# Antibody Fv variants against LiuR

The target was LiuR, a predicted MerR-family transcriptional regulator of leucine degradation from Pseudomonadota.

Target sequence (residues unprefixed): MPTSRWTISDLAQEFSITPRTIRFYEDQGIVSPAREGRQRVYAARDRARLKLALRGKRLGLQLSDIRALIDMYDGPGTTEPQLRSYLSVLNRHRESLSRQREDIDETLAEIAEQERQCLALLDGR

Starting Fv (heavy H: and light L:, each numbered sequentially): VH: QVQLQQWGAGLLKPSETLSLTCAVYGGSLSNSFWSWIRQPPGKGLEWIGEIYQGEYTNYNPSLKSRVTMSVDTSKNQFSLKVSSVTAADTAVYFCARLLDDYGAMAVWGKGTTVTVSS VL: QSVLTQPPSASGTPGQRVSISCSGSSSDIFFGSVWWYQQLPGTAPKLLIFLNNQRPSGVPDRFSGSKSGTSASLAISGLRSEDEADYYCAALDILSESIVFGTGTKVTVL

This is the structural model for those sequences.
């Protein structure tokens, strides 16, 4: 019987997220629970799609990129064009994060230089 | 058709605890997010927080240290407490199902005017 | 602190089109969805638009919503005297998981 059925509370606890976040992904069409009376019932497909969405969020992907990730795993099969498209998304995102890290490193270096100058002035007093 | 009826003490002294209750008629409290919102005189709406089935609460960070929400499923009611009130807590307080839910519509209570004396 | 910024007022004559902007951020409007509420004088707000551009049953089609980037807009076409009210946008801030309201816009029908 239904070892593959979850409530919103079950999924919230499992993934350490809130029911509000799960409802957000429902509003965006990422999960589509069935109704049994007043309760939403999530199937294994919903759980898998939610897991992929949370992975995409952790990677910093935009919603459209998250949908692409889900389509690759949830589709009838993985094709070479789909894999190459996904690699392009990952590479673009990695490059963006690398640029952000470079900007952060440059800012930290500027702060360190300003601190050295400030300390030198304090010493000369 | 869901309707909300709210009540609670409308006049408080500083440092007292504000306590409001909202009853849900024509529908179940279950499987929905229930919210409290306030509106100071002549000002905009401020979300206080929400509760889902007594298990999940999330509060406005600016109020979180003073806010508690609870549910009484046997009475189909949910409640708000705001501790250590000041004049800044003077407002009309609304209970609501704020965002549209699957197959359900947003609904607001009529509001309760709360005045905190100086 | 996430805040959705709206103009404090907007006005028009009967029959005109009035638009109300709602400016947010990447964590609220851009990533998620926008709701709009109408508050008639002396009453509780009511839902006017949900999920960016959807109207609940009973809301006239002269009310429309849209979203682009970190901004959203409510448009009222064929402005009527009964549209004189305060209008609030709202969105979920996915970082705090809090619902945030816009600063509010008073629409006056001249």
């Amino acid at each position: 019987m239904p070892t593959s059925r979850w409530t919103i509370s079950d999924l919230a606890q499992e993934f350490s997220i809130t029911p509000r976040t799960i409802r957000f992904y429902e509003d965006q069409g990422i999960v589509s629970p069935a109704r049994e009376g007043r309760q939403r019932v999530y199937a294994a497909r919903d759980r898998a799609r939610l897991k992929l969405a949370l992975r995409g969020k952790r990677l910093g992907l935009q919603l459209s990129d998250i949908r692409a990730l889900i389509d690759m795993y949830d589709g009838p099969g993985t094709t070479e064009p789909q894999l190459r498209s996904y690699l392009s998304v990952l590479n673009r995102h990695r490059e963006s994060l690398s640029r952000q890290r470079e900007d952060i490193d440059e800012t930290l270096a500027e702060i360190a230089e300003q601190e050295r100058q400030c300390l030198a002035l304090l010493d000369g007093r | 058709q869901v309707q909300l009826q709210q009540w609670g003490a409308g006049l408080l002294k500083p440092s007292e605890t504000l306590s409001l209750t909202c009853a849900v008629y024509g529908g179940s409290l279950s499987n929905s997010f229930w919210s409290w919102i306030r509106q100071p005189p002549g000002k905009g709406l401020e979300w206080i927080g929400e509760i889902y089935q007594g298990e999940y609460t999330n509060y406005n960070p600016s109020l979180k240290s003073r806010v508690t929400m609870s549910v009484d499923t046997s009475k189909n009611q949910f409640s708000l407490k705001v501790s250590s009130v000041t004049a800044a807590d003077t407002a009309v307080y609304f209970c609501a199902r704020l965002l549209d839910d699957y197959g359900a519509m947003a609904v607001w209570g009529k509001g309760t005017t709360v005045t905190v004396s100086s | 602190q996430s805040v959705l910024t709206q103009p404090p007022s907007a006005s028009g004559t009967p029959g005109q089109r009035v638009s109300i902007s709602c400016s947010g951020s990447s964590s609220d409007i851009f990533f998620g969805s926008v709701w709009w509420y109408q508050q008639l004088p002396g009453t509780a707000p009511k839902l006017l638009i949900f999920l960016n551009n959807q109207r609940p049953s009973g809301v006239p089609d002269r009310f429309s919503g849209s979203k682009s980037g970190t901004s959203a807009s409510l448009a009222i076409s064929g402005l009527r005297s009964e549209d004189e009210a305060d209008y609030y946008c709202a969105a979920l801030d996915i970082l705090s998981e809090s619902i945030v309201f816009g600063t509010g816009t008073k629409v006056t029908v001249l």

All structures and binding outcomes here were computed predictions, and none was checked by experiment.

## H:Phe33 to Gln

H:Phe33 in CDR-H1 rested against the target's helical residues Pro19, Arg20 and Arg23. Replacing it with Gln was predicted to diminish binding, so the starting Fv remained the current lead. No reliable pose emerged, but a flexible amide probably covered this patch less well than a flat ring.

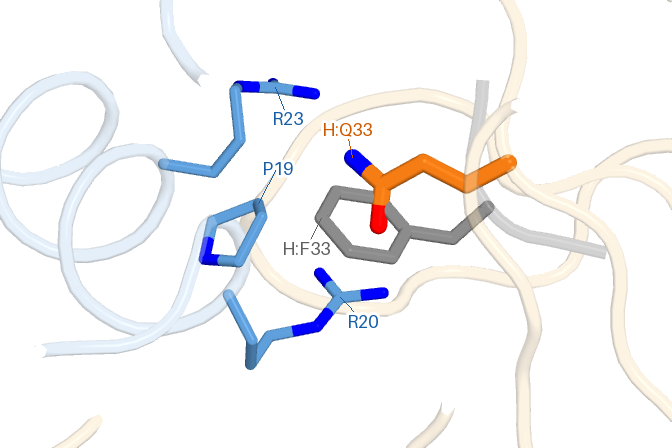
H:Phe33 (gray) to Gln (orange), overlaid on the earlier pose, with target Pro19, Arg20 and Arg23 in blue. Each close-up shows one of several predicted models, with close polar atoms joined by dashes; the text follows the consensus of the predictions, so the two can differ.

## H:Tyr56 to Phe

In CDR-H2, H:Tyr56 contacted Pro19. The mutation to Phe was predicted to boost binding, and this design became the current lead. The ring now lay against Ser9, Ala12 and Gln13 as well as Pro19. Elsewhere, L:Phe31 reached Ile66, L:Ile94 reached Lys57, and L:Glu97 hydrogen-bonded to the Thr18 backbone. Shedding the hydroxyl may have let the ring settle against the helix without burying a polar group.

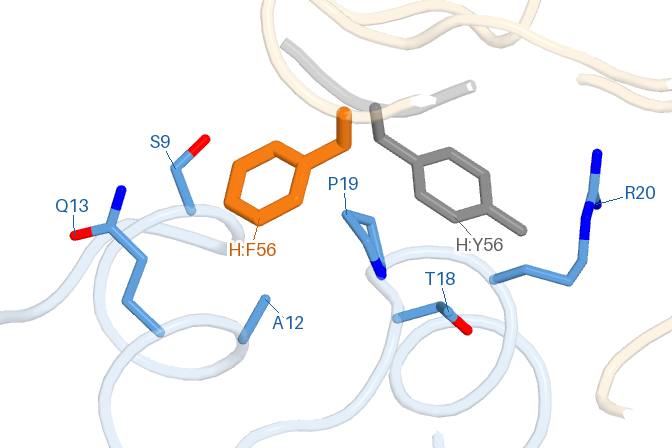
H:Tyr56 to Phe beside target Ser9, Ala12, Gln13 and Pro19.

## L:Glu97 to Ser

L:Glu97 in CDR-L3 hydrogen-bonded to Thr21 and to both the side chain and backbone of Thr18. Ser was predicted to be damaging and was not kept. It only grazed Thr18, Arg20 and Thr21, and the light chain's new contacts with Ile66 and Lys57 disappeared. Serine was probably too short to sustain the hydrogen bonds.

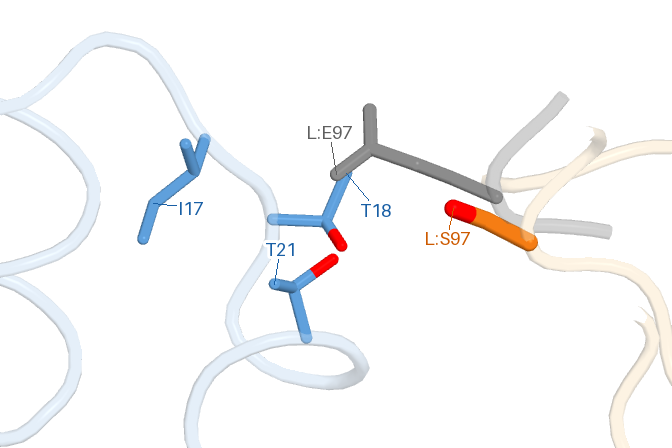
L:Glu97 to Ser near target Ile17, Thr18 and Thr21.

## H:Leu99 to Val, L:Ser33 to Gly and L:Leu51 to Tyr

H:Leu99 in CDR-H3 brushed Arg20, L:Ser33 in CDR-L1 brushed Phe24 and Gln28, and L:Leu51 in CDR-L2 sat against Asp27. Together, the mutations were predicted to diminish binding, and the current lead stood. The complex could not be modelled with confidence. Crowding by Tyr or extra loop flexibility from Gly was plausible, but no mutation could be singled out.

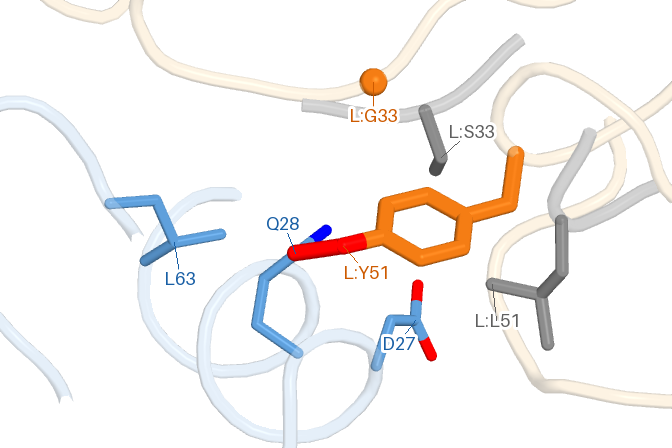
L:Leu51 to Tyr and L:Ser33 to Gly with target Asp27, Gln28 and Leu63.

## H:Phe56 to Thr

H:Phe56 spanned Ser9, Ala12, Gln13 and Pro19. Predicted binding diminished with Thr, so Phe stayed. Thr retained only Pro19, and L:Leu51 left Asp27. Backbone-mediated hydrogen bonds formed between the heavy chain and Arg20 and Arg38, and H:Arg97 no longer sat near the like-charged Arg38. These gains apparently could not replace the ring's broad coverage.

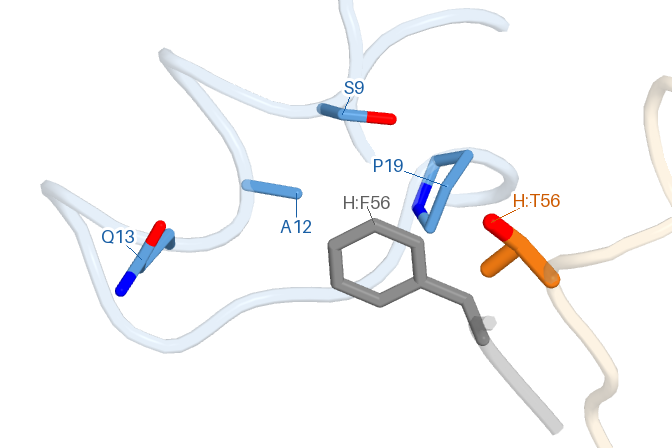
H:Phe56 to Thr facing target Ser9, Ala12, Gln13 and Pro19.

## H:Phe33 to Tyr

This design added a hydroxyl to the ring covering Pro19, Arg20 and Arg23. It was predicted to be severely damaging and was set aside. There was no dependable pose to inspect. Taken with the Gln result, this suggested a closely fitted site that favored a ring without a polar tip.

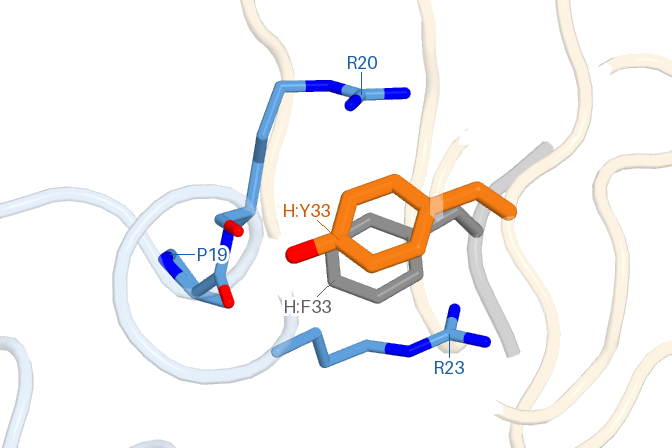
H:Phe33 to Tyr beside target Pro19, Arg20 and Arg23.

## H:Phe33 to Ala, H:Tyr52 to Phe and H:Arg97 to Val

H:Phe33 covered Pro19, Arg20 and Arg23, H:Tyr52 in CDR-H2 contacted Ile8 and Pro19, and H:Arg97 in CDR-H3 held a positive charge near Arg38. The combination was predicted to diminish binding sharply and was dropped. Its placement was uncertain. Losing the H:Phe33 ring may have outweighed any relief of charge repulsion, although the effects were not separable.

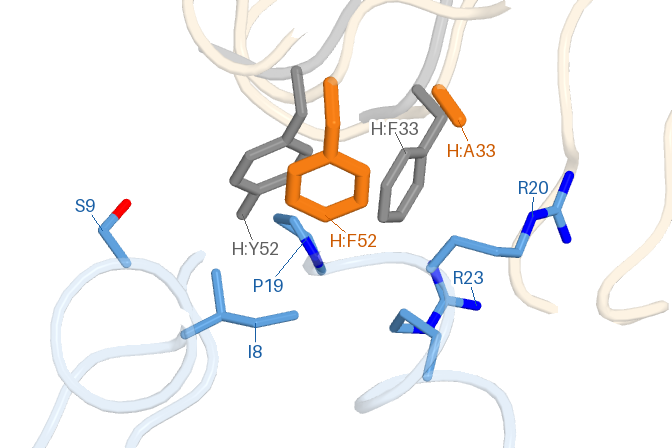
H:Tyr52 to Phe and H:Phe33 to Ala with target Ile8, Pro19, Arg20 and Arg23.

## L:Glu97 to Arg

Here Arg replaced the glutamate that bonded to Thr18 and Thr21. The charge reversal was predicted to be highly damaging, leaving the current lead unchanged. No trustworthy pose resulted. Arginine donates hydrogen bonds where glutamate accepts them, so it was probably mismatched as well as bulky.

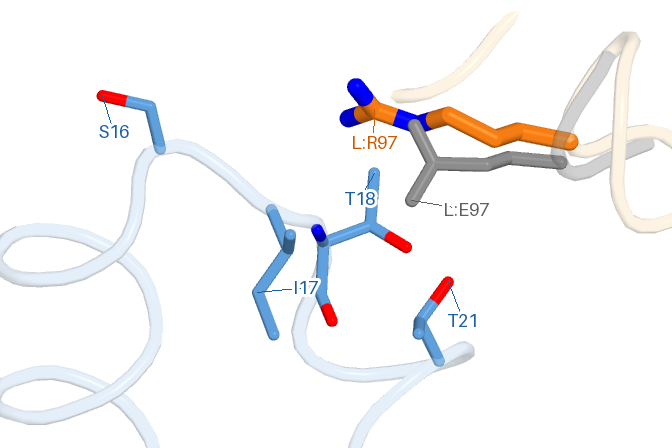
L:Glu97 to Arg, overlaid on the earlier pose, near target Ser16, Ile17, Thr18 and Thr21.

## H:Tyr52 to Ala

The H:Tyr52 ring leaned on Ile8 and Pro19. Cutting it back to Ala was predicted to diminish binding greatly, and Tyr was retained. The new contacts could not be established, but a methyl group likely left this hydrophobic patch uncovered.

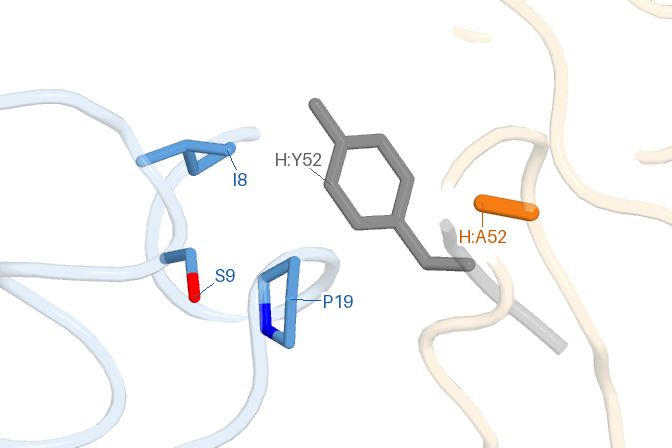
H:Tyr52 to Ala next to target Ile8, Ser9 and Pro19.

## L:Glu97 to Leu

Leu put a nonpolar side chain where L:Glu97 had bonded to Thr18 and Thr21. It was predicted to be very damaging and was not adopted. Although no convincing pose was available, the Ser, Arg and Leu results together pointed to a need for a hydrogen-bond acceptor with enough reach.

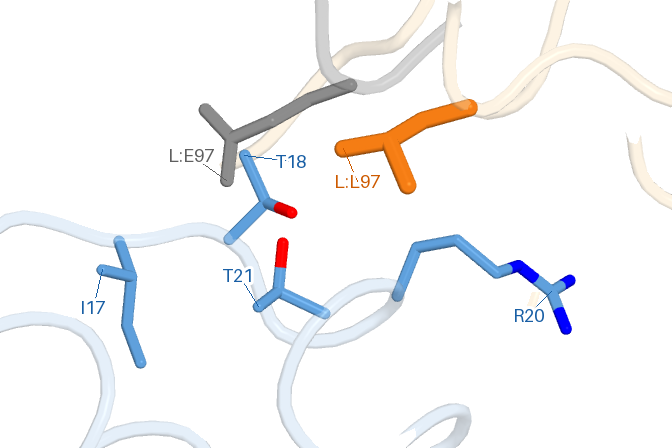
L:Glu97 to Leu beside target Ile17, Thr18, Arg20 and Thr21.

## L:Phe31 to Gly

L:Phe31 in CDR-L1 nestled against Phe24, Leu63 and Ile66. Removing its side chain was predicted to be advantageous, and Gly joined H:Phe56 in the current lead. Gly only skimmed Phe24, Gln28 and Leu63, while L:Ile94 lost Lys57 and L:Glu97 lost its bond to the Thr18 backbone. The contacts did not explain the gain; the ring may have strained the loop.

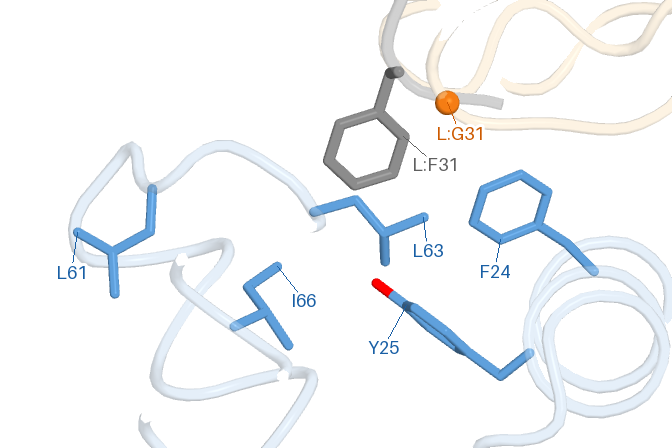
L:Phe31 to Gly near target Phe24, Leu63 and Ile66.

## L:Ile94 to Lys

L:Ile94 in CDR-L3 lay against Thr21 and Phe24. Predicted binding diminished steeply with Lys, so Ile stayed. Modelling gave no reliable arrangement. A positive charge probably suited neither the nonpolar Phe24 surface nor the nearby Lys57.

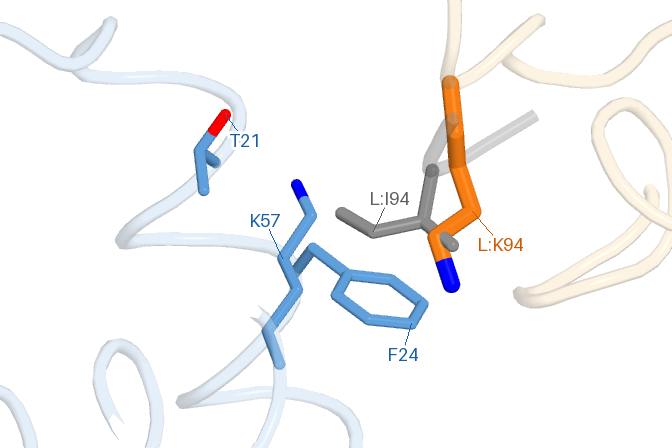
L:Ile94 to Lys with target Thr21, Phe24 and Lys57.

## H:Asn58 to Ser, L:Gly31 to Val and L:Leu51 to Ala

H:Asn58 in CDR-H2 lightly touched Thr18 and Arg20, L:Gly31 skimmed Phe24, Gln28 and Leu63, and L:Leu51 contacted Asp27. The set was predicted to be tolerated, with binding about unchanged, and did not displace the current lead. H:Ser58 grazed Thr18, L:Val31 met Phe24 and bonded through its backbone to Gln28, and L:Ala51 made no lasting contact. H:Asp100 gained a salt bridge with Arg38. Gains and losses may have cancelled.

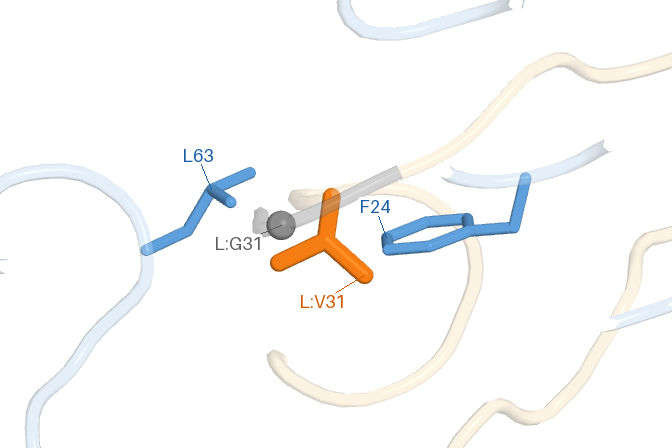
L:Gly31 to Val beside target Phe24 and Leu63.

## H:Ser32 to Gln, H:Gln53 to Asn and L:Leu92 to Phe

H:Ser32 in CDR-H1 hydrogen-bonded to Arg38, H:Gln53 in CDR-H2 brushed Ser9, and L:Leu92 in CDR-L3 contacted Arg20 and Phe24. This design was predicted to boost binding, and all three mutations entered the current lead. L:Phe92 covered Thr21 as well as Arg20 and Phe24, and H:Asn53 still only brushed Ser9. H:Gln32 had no stable contact, and the H:Ser30 backbone also released Arg38. New hydrogen bonds linked H:Glu55 to Ser9, L:Ser33 to Asp27, and the L:Gly31 backbone to Gln28. Fuller packing along the helix may have helped, but the gain could only be assigned to the set.

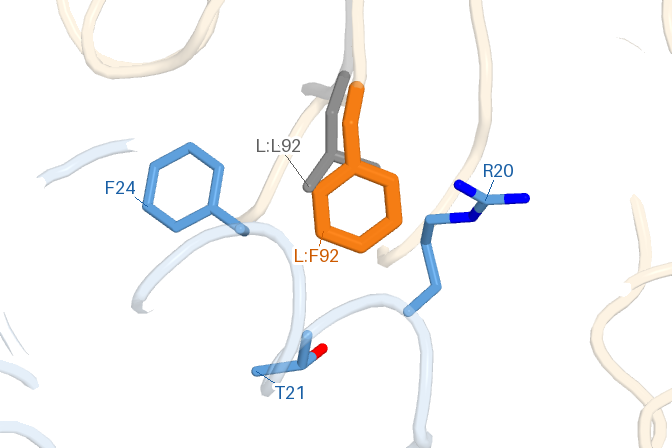
L:Leu92 to Phe against target Arg20, Thr21 and Phe24.

## L:Ile94 to Leu

L:Ile94 now contacted Phe24, Tyr25 and Lys57. Leu was predicted to be roughly neutral and was not carried forward. It kept those contacts and added a hydrogen bond from its backbone to Lys57, while L:Gly31 lost its bond to Gln28. Given the Lys result, nonpolar character seemed to matter more than branching.

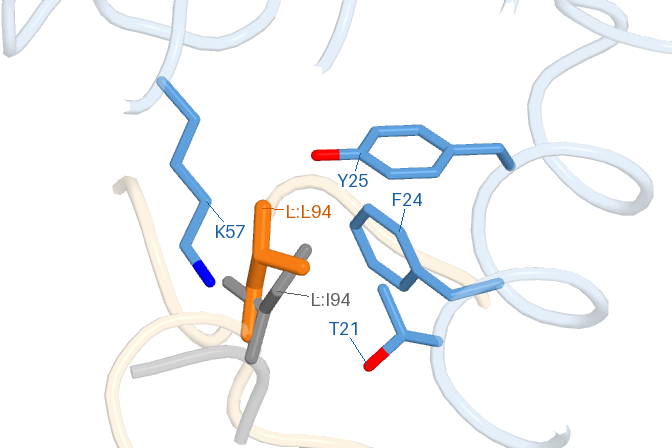
L:Ile94 to Leu among target Thr21, Phe24, Tyr25 and Lys57.

## H:Gln32, H:Asn53, H:Phe56, L:Gly31 and L:Phe92 together

The best design carried these five mutations. Collectively they were predicted to boost binding greatly over the starting Fv, with moderate confidence in the modelled interface.

Final Fv: VH: QVQLQQWGAGLLKPSETLSLTCAVYGGSLSNQFWSWIRQPPGKGLEWIGEIYNGEFTNYNPSLKSRVTMSVDTSKNQFSLKVSSVTAADTAVYFCARLLDDYGAMAVWGKGTTVTVSS VL: QSVLTQPPSASGTPGQRVSISCSGSSSDIFGGSVWWYQQLPGTAPKLLIFLNNQRPSGVPDRFSGSKSGTSASLAISGLRSEDEADYYCAAFDILSESIVFGTGTKVTVL

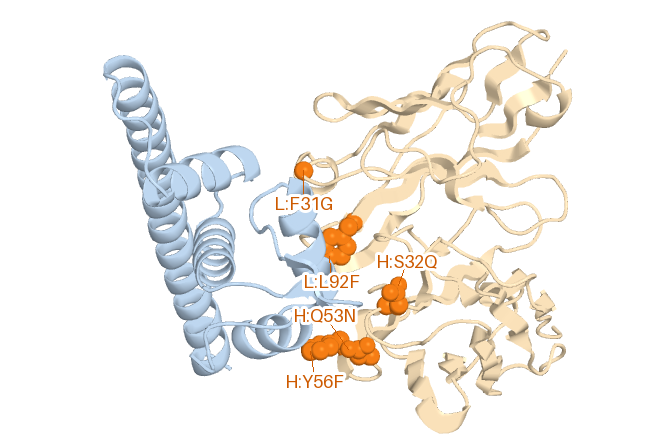
The final complex, with the target pale blue, the binder pale orange and side chains that differ from the start as orange spheres.

The predictions favored an aromatic cluster around target Pro19: Phe at H:33 and H:56, where Tyr and smaller polar residues fared worse, and a ring at H:52. Along the same helix they favored L:Glu97 as a hydrogen-bond acceptor for Thr21, and Ile or Leu at L:94 against Phe24. L:Phe92 fitted there too, though it was assessed only in combination. At L:31, Gly was preferred to Phe, and Val was tolerated within a set. The target's arginines were met by acids, with H:Glu50 bridging to Arg20 and H:Asp101 to Arg23 and Arg40, although neither acid was varied.

For predicted binding, the changes to avoid were stripping the rings around Pro19, adding a hydroxyl at H:33, putting a short, nonpolar or positive residue at L:97, and placing Lys at L:94.